Replacements in an antibody Fv modelled against CutA

The target was the divalent-cation tolerance protein CutA.

Target sequence: MSDSNHDFCVVLTTTNDDENKHAIIKALLSKQLAACIQEIPMTSHYVWQEEVCHDSETLLVIKSKKSLYTLVEESIRELHNYEVPQIVQLDIAAGFQPYLSWIAANTLETQKH

Starting Fv, with heavy and light chains each numbered sequentially: VH: EVQLQQSGPELVQPGASVKISCKTSGYRYTGNVIHWVKQSHGKSLEWIGGIHPSSGKRSYKQSFKDKATLTVDKSSSTAYMELNSLTSEDSAVYYCATRRLAYWGQGTLVTVSA VL: DILLTQSPAILSVSPGERVSFSCRASQSVLLALHWFQQRINGSPRLLIEYADDRASGIPSRFSGSGSGTDFTLTINSVESEDIADYYCQQDLTSPFTFGSGTKLEIK

Predicted structure:
């Protein structure tokens, strides 16, 4: 039961293009590389050429397993419109067990690395 | 608008090598994988491999690992495929494609004369 | 490698008829099955991605269905410009593979 917490992750990526967003979501769900993907509109702030800039983006919160991370990253990179996109994995330290079991049931069980 | 412009047709002798170029334009970001596909006359399409432009990471179908070499020049937004030790079986049209095969180049005809 | 078997090899129909193309995978590809059109002397053109999702700019007369191992492309009213070869393709498992194709002819 508690060992399942260590098998799960959230993958974060951002995009500023609706077509790109849709393509990433469709690919990950259709290949069972993610059980659920949440969209969160956001504003990113950063420094570029000595100016503080901001952009409207969408954050994708991707619910998956750690064993699938490499495939999730590869699928995002295949489609992402940025040269160096944000793609990061956050481990799920603890979670509601029925929800974690649901993630496992809706993602690819066996993966060749 | 996304465009992939390939180099022109090649007529080569057996045993030679050929290098095909694929230049992307009209694409805001060049991070998408460039795929290469072979189509022999009268036959279906065959995936050769792909290359990530930013990392240079390559993947190949096993049968092409010793035949094809994929490279990329990021400064010119140009991907390359080199085919070595050509035989008549390498005569085909070769395509580059990107965004999971949504955008295709016009194809490059390679003819290996006997 | 996942084998994609397309049938029939040739479809011959009259303008305005409904036509269906079959693609069968040797093992499940989930929803990772895509359809392409290739006119004579042309490059392949993506029609349908992920079994049923029409690509940008594709007319509504094209539709797709299926999952797992059995997939169908349908043109509900064939037009003369639809004369082409049609291919299915999977990208669930490397190497990516294409079907052998179905040629559409218009009587």
């Amino acid at each position: 039961m508690s060992d399942s917490n260590h098998d799960f992750c959230v993958v974060l990526t951002t995009t500023n293009d609706d077509e790109n967003k849709h393509a990433i979501i469709k690919a990950l769900l259709s290949k069972q590389l993610a059980a659920c993907i949440q969209e969160i509109p956001m504003t990113s702030h950063y420094v570029w050429q000595e100016e503080v800039c901001h952009d409207s983006e969408t954050l994708l919160v991707i619910k998956s397993k750690k064993s699938l991370y490499t495939l999730v990253e590869e699928s995002i990179r295949e489609l992402h419109n940025y040269e160096v996109p944000q793609i990061v994995q956050l481990d799920i330290a603890a979670g509601f067990q029925p929800y974690l079991s649901w993630i496992a049931a809706n993602t690819l069980e066996t993966q060749k690395h | 608008e996304v465009q992939l412009q390939q180099s022109g047709p090649e007529l080569v002798q057996p045993g030679a090598s050929v290098k095909i170029s694929c230049k992307t334009s009209g694409y805001r970001y060049t991070g998408n994988v460039i795929h290469w596909v072979k189509q022999s006359h009268g036959k279906s399409l065959e995936w050769i491999g792909g290359i990530h432009p930013s990392s240079g990471k390559r993947s190949y179908k096993q049968s092409f690992k010793d035949k094809a070499t994929l490279t990329v020049d990021k400064s010119s937004s140009t991907a390359y495929m080199e085919l070595n030790s050509l035989t008549s079986e390498d005569s085909a049209v070769y395509y580059c494609a990107t965004r999971r095969l949504a955008y295709w180049g016009q194809g490059t005809l390679v003819t290996v004369s006997a | 490698d996942i084998l994609l078997t397309q049938s029939p090899a040739i479809l011959s129909v009259s303008p305005g008829e409904r036509v269906s193309f079959s693609c069968r995978a040797s093992q499940s590809v989930l929803l990772a099955l895509h359809w392409f059109q290739q006119r004579i002397n042309g490059s392949p053109r993506l029609l349908i991605e992920y079994a049923d999702d029409r690509a940008s700019g594709i007319p509504s007369r094209f539709s797709g269905s299926g999952s797992g191992t059995d997939f169908t492309l349908t043109i509900n009213s064939v037009e003369s410009e639809d004369i082409a070869d049609y291919y299915c393709q999977q990208d669930l498992t490397s190497p990516f593979t294409f079907g052998s194709g179905t040629k559409l002819e218009i009587k």

Nothing here was measured: every structure and outcome came from a structure prediction model.

1. Heavy R99K, heavy R100I and light L92Y gave a variant inferior to the starting design by the score. Heavy R99 had formed a salt bridge with the target's E19, heavy R100 had lain against its E78 and L79, and light L92 against its K31. The variant could not be placed confidently, so the fate of these contacts was unknown. The start remained the incumbent.

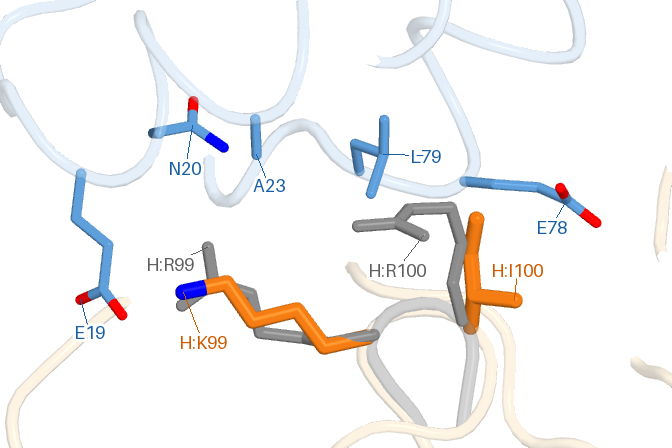
Heavy R99K and R100I near the target's E19, E78 and L79, with old side chains gray, new ones orange and target residues blue. In every panel, a dashed line is a polar contact in that particular model; some don't hold up in repeat predictions, and the text doesn't count them.

2. With heavy H52Y, heavy R99Y and light F96W, the design was superior by the score and became the incumbent. In CDR-H2, heavy Y52 rested on the target's R77, which histidine had only grazed. In CDR-H3, heavy Y99 traded the E19 salt bridge for packing on the target's L79, and in CDR-L3, light W96 newly reached its E78. Broad aromatic faces probably covered this helix better, though no single replacement could be credited.

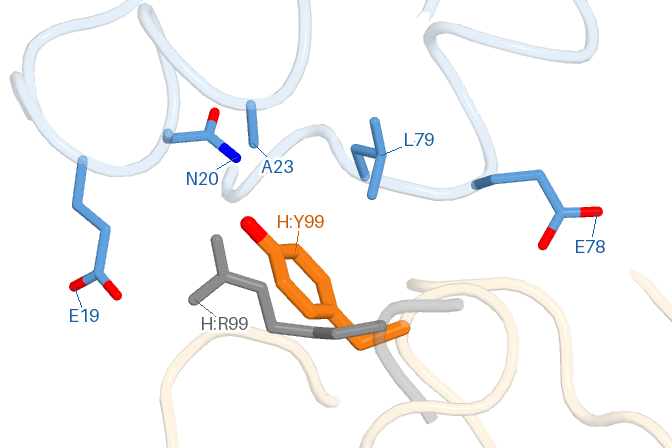
Heavy R99Y with the target's E19, A23, E78 and L79.

3. Heavy R28I with heavy Y52L proved far inferior by the score. The pair removed a salt bridge from heavy R28 to the target's D17 and the ring that had lain on its R77. Leucine cannot stack against arginine as a flat ring can, but with no reliable model of the complex, that explanation stayed tentative.

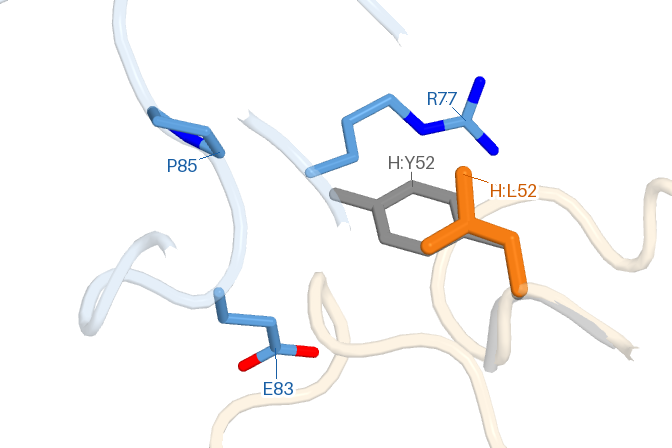
Heavy Y52L laid onto the earlier design's pose, near the target's R77 and E83.

4. The score put heavy S54R, light Y50W and light D91L far below the incumbent. Heavy S54 had just brushed the target's E83, while light Y50 had covered its K26, A27 and S30, and light D91 had paired with its K31. No convincing binding position emerged. Leaving that lysine without an acidic partner was one plausible cost.

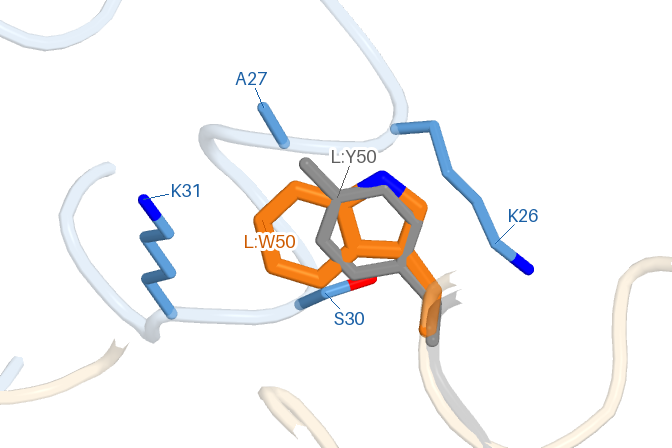
Light Y50W laid onto the earlier design's pose, beside the target's K26, A27 and S30.

5. Heavy H35F, light L30V and light Y50A were likewise tested together and were far inferior by the score. Phenylalanine could not supply heavy H35's hydrogen bond to the target's E78, and alanine removed the CDR-L2 ring from its K26, A27 and S30. Light L30 had touched the target's K31 and Q32. The variant's placement was too uncertain to show which change mattered.

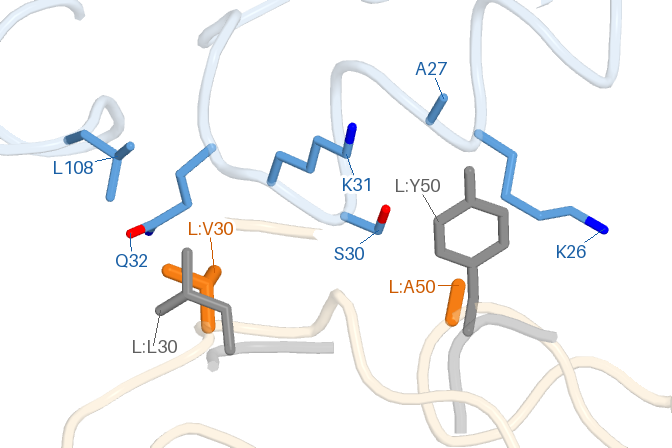
Light L30V and Y50A near the target's K26, A27, S30, K31 and Q32.

6. This round paired heavy Y52F with light D91N, and the result was far inferior by the score. Both replacements kept roughly the old shape. One removed the hydroxyl from the ring on the target's R77, and the other removed the charge facing its K31. The complex was no longer confidently predicted, suggesting that shape alone was insufficient at one or both sites.

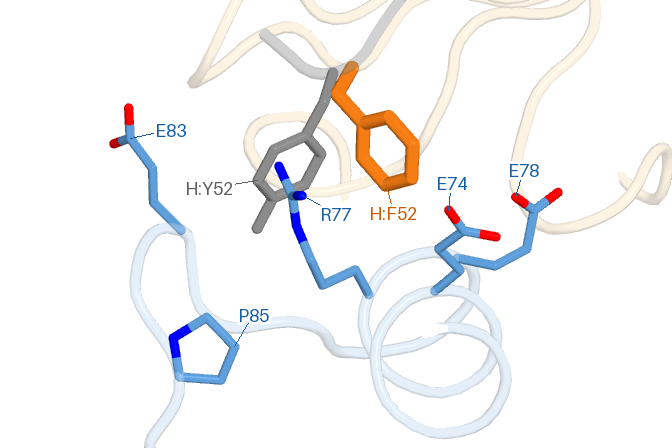
Heavy Y52F among the target's E74, R77, E78 and E83.

7. Heavy N32W and light L30A made the design superior by the score, and both were carried forward. In CDR-H1, asparagine had hydrogen-bonded to the target's backbone at R77 and H80. Tryptophan bonded at L79 and H80 and also packed on L79, so it plausibly offered a donor and a nonpolar surface at once. Light A30 kept its contacts with the target's K31 and Q32, while light L31 gained a backbone-to-backbone hydrogen bond with its S30 and light L92 reached its L108.

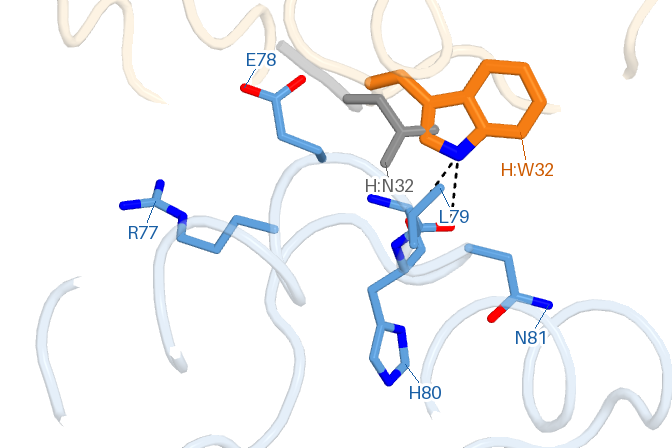
Heavy N32W beside the target's R77, L79 and H80.

8. Heavy Y99R plus light L92K was far inferior to the new incumbent by the score. The restored arginine only skimmed the target's E19, A23, E78 and L79, and heavy R100 also lost its packing on L79. Light K92 kept contact with the target's L108 but not its K31. Poorer coverage of L79 and a positive charge near K31 were both possible causes.

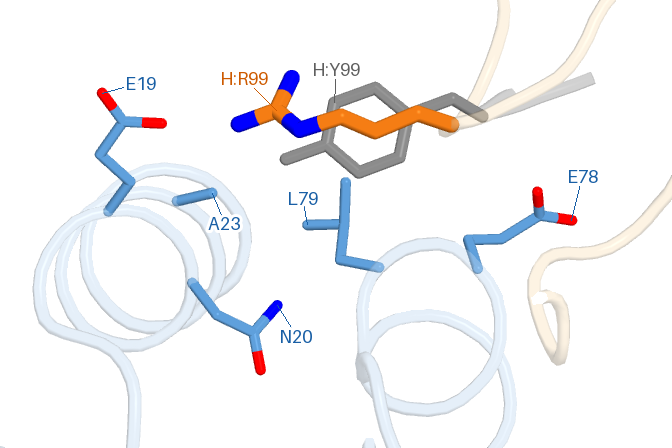
Heavy Y99R with the target's E19, A23, E78 and L79.

9. A variant carrying heavy H35Y and heavy Y52Q was inferior by the score. Heavy Y35 lost the histidine's hydrogen bond to the target's E78, and heavy Q52 hardly met its R77. Heavy S54 gained a hydrogen bond to R77, but heavy R100 came close to the like charge of the target's K31. Loosening the hold on two adjacent helix residues probably outweighed the gain.

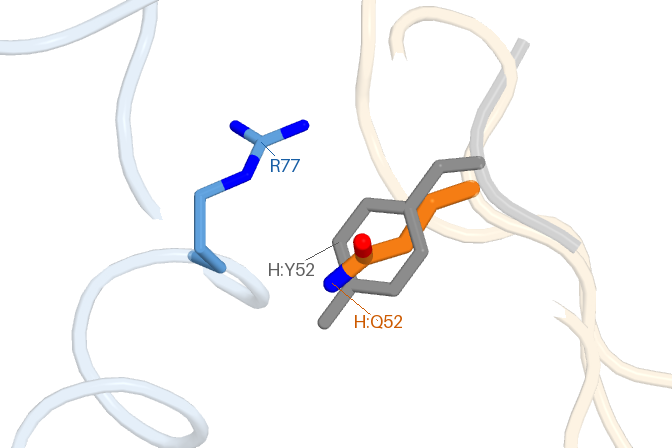
Heavy Y52Q beside the target's R77.

10. Heavy Y29F, heavy Y52P and light A32L left the design far inferior by the score. Heavy Y29 had lain along the target's N81 to E83, heavy Y52 on its R77 and light A32 against its K31. Proline might have distorted CDR-H2, or leucine crowded K31, but there was no trustworthy pose in which to check.

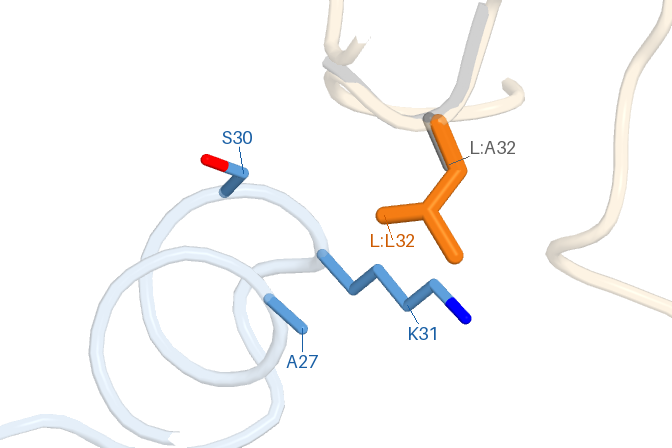
Light A32L laid onto the earlier design's pose, near the target's A27, S30 and K31.

11. For heavy Y52F with light A30G, the outcome was far inferior by the score. Heavy F52 still packed on the target's R77, whereas light G30 lost the packing on its K31 and Q32, and heavy Y29 slipped off its Y82. Glycine may have left CDR-L1 too flexible. However, Y52F had also been part of the loss in round 6, so the missing hydroxyl could not be excused.

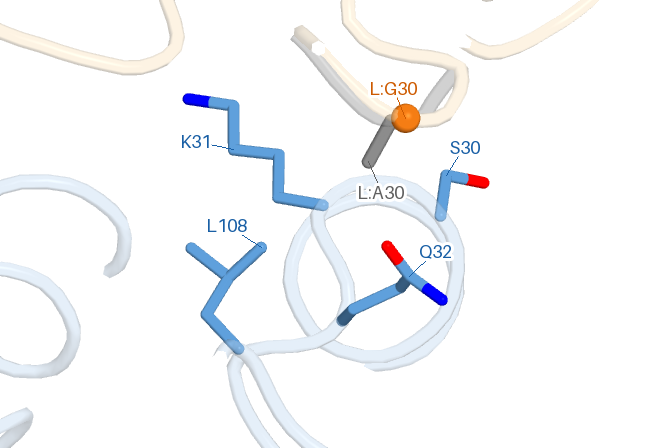
Light A30G near the target's S30, K31 and Q32.

12. Heavy W32Q combined with light D91Y was far inferior by the score. These replacements took away the indole that had packed on the target's L79 and the acid that had paired with its K31. The model found no dependable arrangement of the partners, consistent with at least one of those contacts being important.

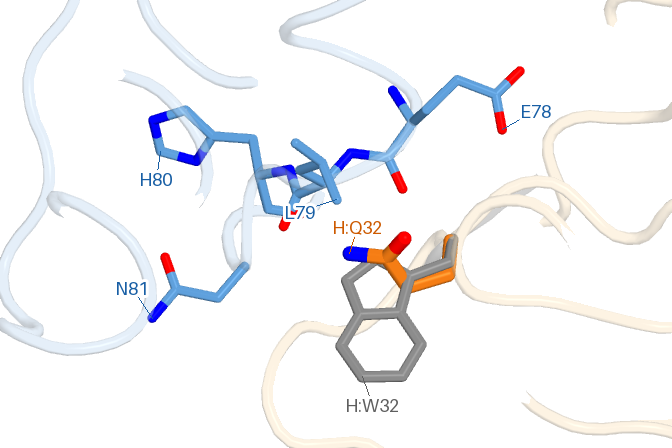
Heavy W32Q laid onto the earlier design's pose, beside the target's L79 and H80.

13. Light D91E and light S94K, both in CDR-L3, were superior by the score and entered the incumbent. The longer light E91 kept the salt bridge to the target's K31 and packed against it, although the backbone hydrogen bond went and light A30 and A32 lost their packing on K31. Light K94 formed a salt bridge with the target's E78, where serine had made no lasting contact. Better charge pairing was a likely explanation.

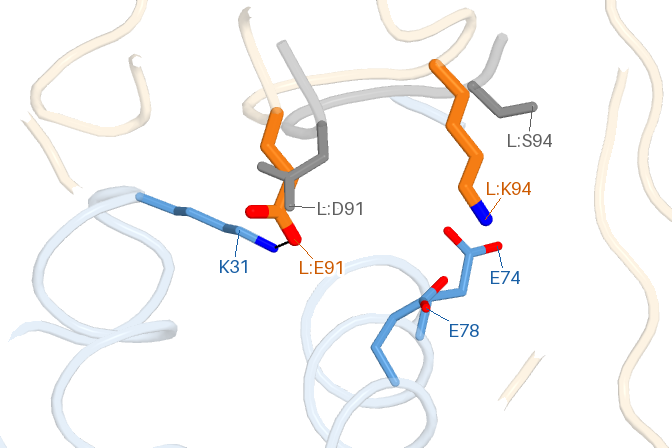
Light D91E and S94K with the target's K31, E74 and E78.

14. By the score, heavy Y29L, light E91Q and light L92F were far inferior. Heavy L29 no longer held the target's N81. Light Q91 made a backbone hydrogen bond to the target's K31 but could not form the salt bridge, while light F92 touched its K31 and L108 as leucine had. The contacts therefore pointed more to the first two replacements.

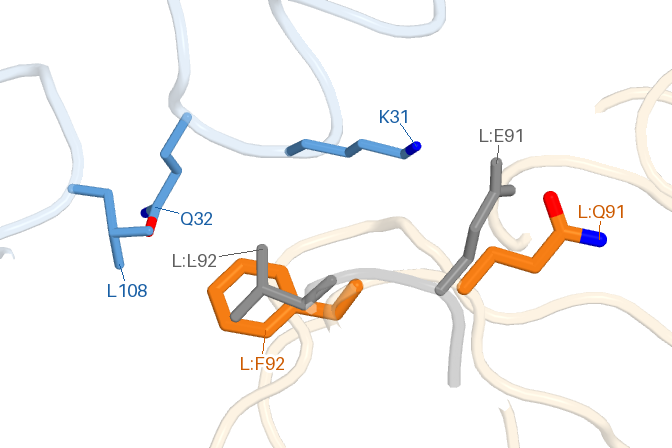
Light L92F and E91Q near the target's K31, Q32 and L108.

15. Heavy R28N, Y29N and S55D yielded a design superior by the score, which became the incumbent. Where tyrosine had merely packed on the target's N81, heavy N29 hydrogen-bonded to its backbone from H80 to E83 and packed on N81 and Y82. A small amide seemed well suited to this exposed loop. Heavy D55 added a salt bridge to the target's R77, and heavy K57 regained one with its E74, though light K94 lost its bridge to E78. Heavy N28 gave up only a faint contact with the target's D17.

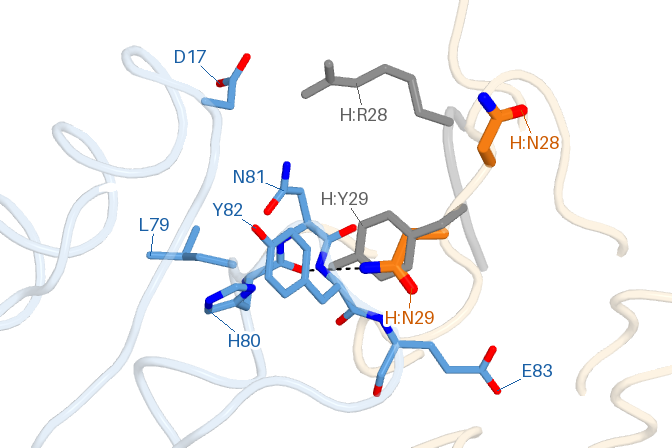
Heavy Y29N and R28N with the target's D17 and H80 to E83.

16. Heavy D55S, light Y50W and light L92E produced a variant far inferior by the score. They removed the new salt bridge to the target's R77, enlarged the ring on its K26, A27 and S30, and put an acid where leucine had met its K31 and L108. The predicted pose was unreliable, leaving the three effects unresolved.

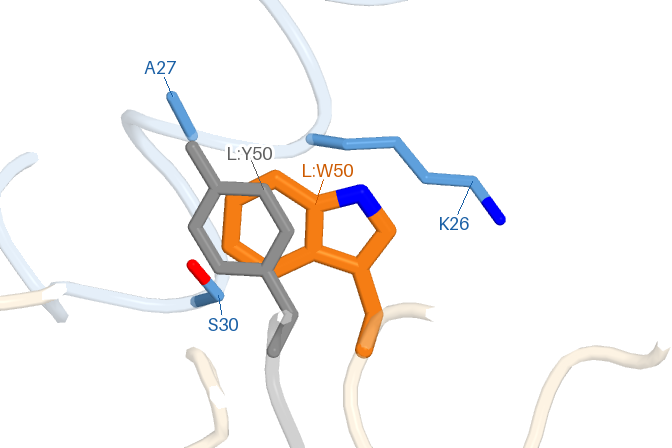
Light Y50W beside the target's K26, A27 and S30.

17. Light E91L with light K94L was inferior by the score. Light L91 packed on the target's K31 and made a backbone hydrogen bond to it, but the salt bridge was gone, as was heavy K57's bridge to the target's E74. Position 94 made only marginal contact before and after. Packing apparently did not substitute for charge pairing.

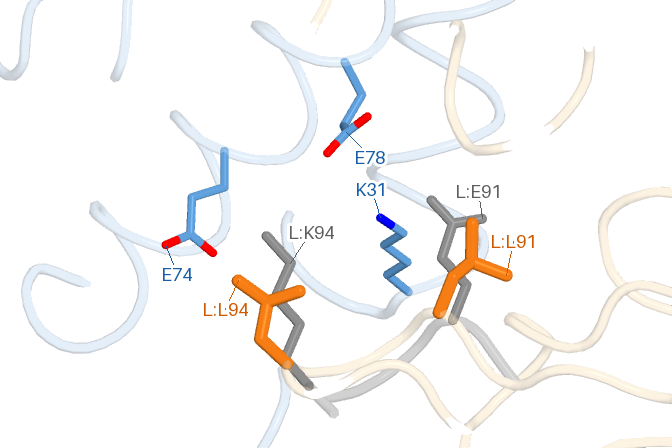
Light E91L and K94L with the target's K31, E74 and E78.

18. Heavy V33E, heavy Y52W and light A30T came out inferior by the score. Heavy W52 spanned the target's R77 and E78, and light T30 added a hydrogen bond to its S30 backbone. However, heavy E33 placed an acid beside the target's E78, where valine had packed. Heavy W32 lost its hold on the target's L79, and light D53 lost its salt bridge to K26. Repulsion at E78 may have outweighed the additions.

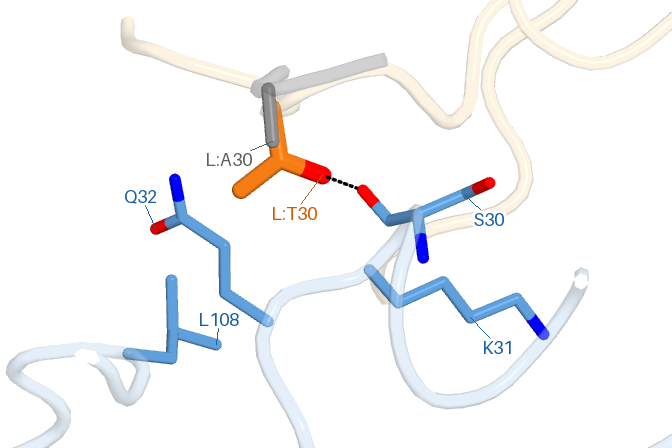
Light A30T with the target's S30, K31 and Q32.

The best design was the incumbent from round 15, far superior to the start by the score and with a confidently predicted interface. It carried heavy R28N, Y29N, N32W, H52Y, S55D and R99Y, and light L30A, D91E, S94K and F96W.

Final sequence: VH: EVQLQQSGPELVQPGASVKISCKTSGYNNTGWVIHWVKQSHGKSLEWIGGIYPSDGKRSYKQSFKDKATLTVDKSSSTAYMELNSLTSEDSAVYYCATYRLAYWGQGTLVTVSA VL: DILLTQSPAILSVSPGERVSFSCRASQSVALALHWFQQRINGSPRLLIEYADDRASGIPSRFSGSGSGTDFTLTINSVESEDIADYYCQQELTKPWTFGSGTKLEIK

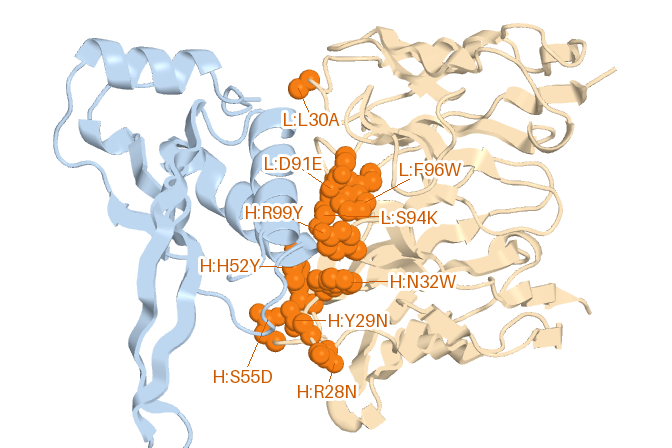
The final complex, with the target pale blue, the binder pale orange and side chains that differ from the start as orange spheres.

Since replacements always came in groups, the preferences of individual positions remained inferences. Around the target's R77, E78 and L79, the predictions favored aromatic cover from heavy W32, Y52 and Y99 and light W96. They favored keeping heavy V33 and R100 against E78, with heavy H35 as its hydrogen-bond partner. The target's loop from H80 to E83 suited a small amide at heavy 29.

The predictions also favored opposite charges: an acid at light 91 for the target's K31, heavy D55 for its R77, light D53 for its K26, and heavy K57 and K74 for its E74 and E83, respectively. Light Y50 covered the target's K26, A27 and S30, while alanine at light 30 and leucine at light 92 suited its Q32 and L108. The changes to avoid, on these predictions, were neutralizing light 91, putting an acid beside the target's E78, removing the rings at heavy 32 or 99, and replacing heavy H35, heavy Y52, light Y50 or light L92.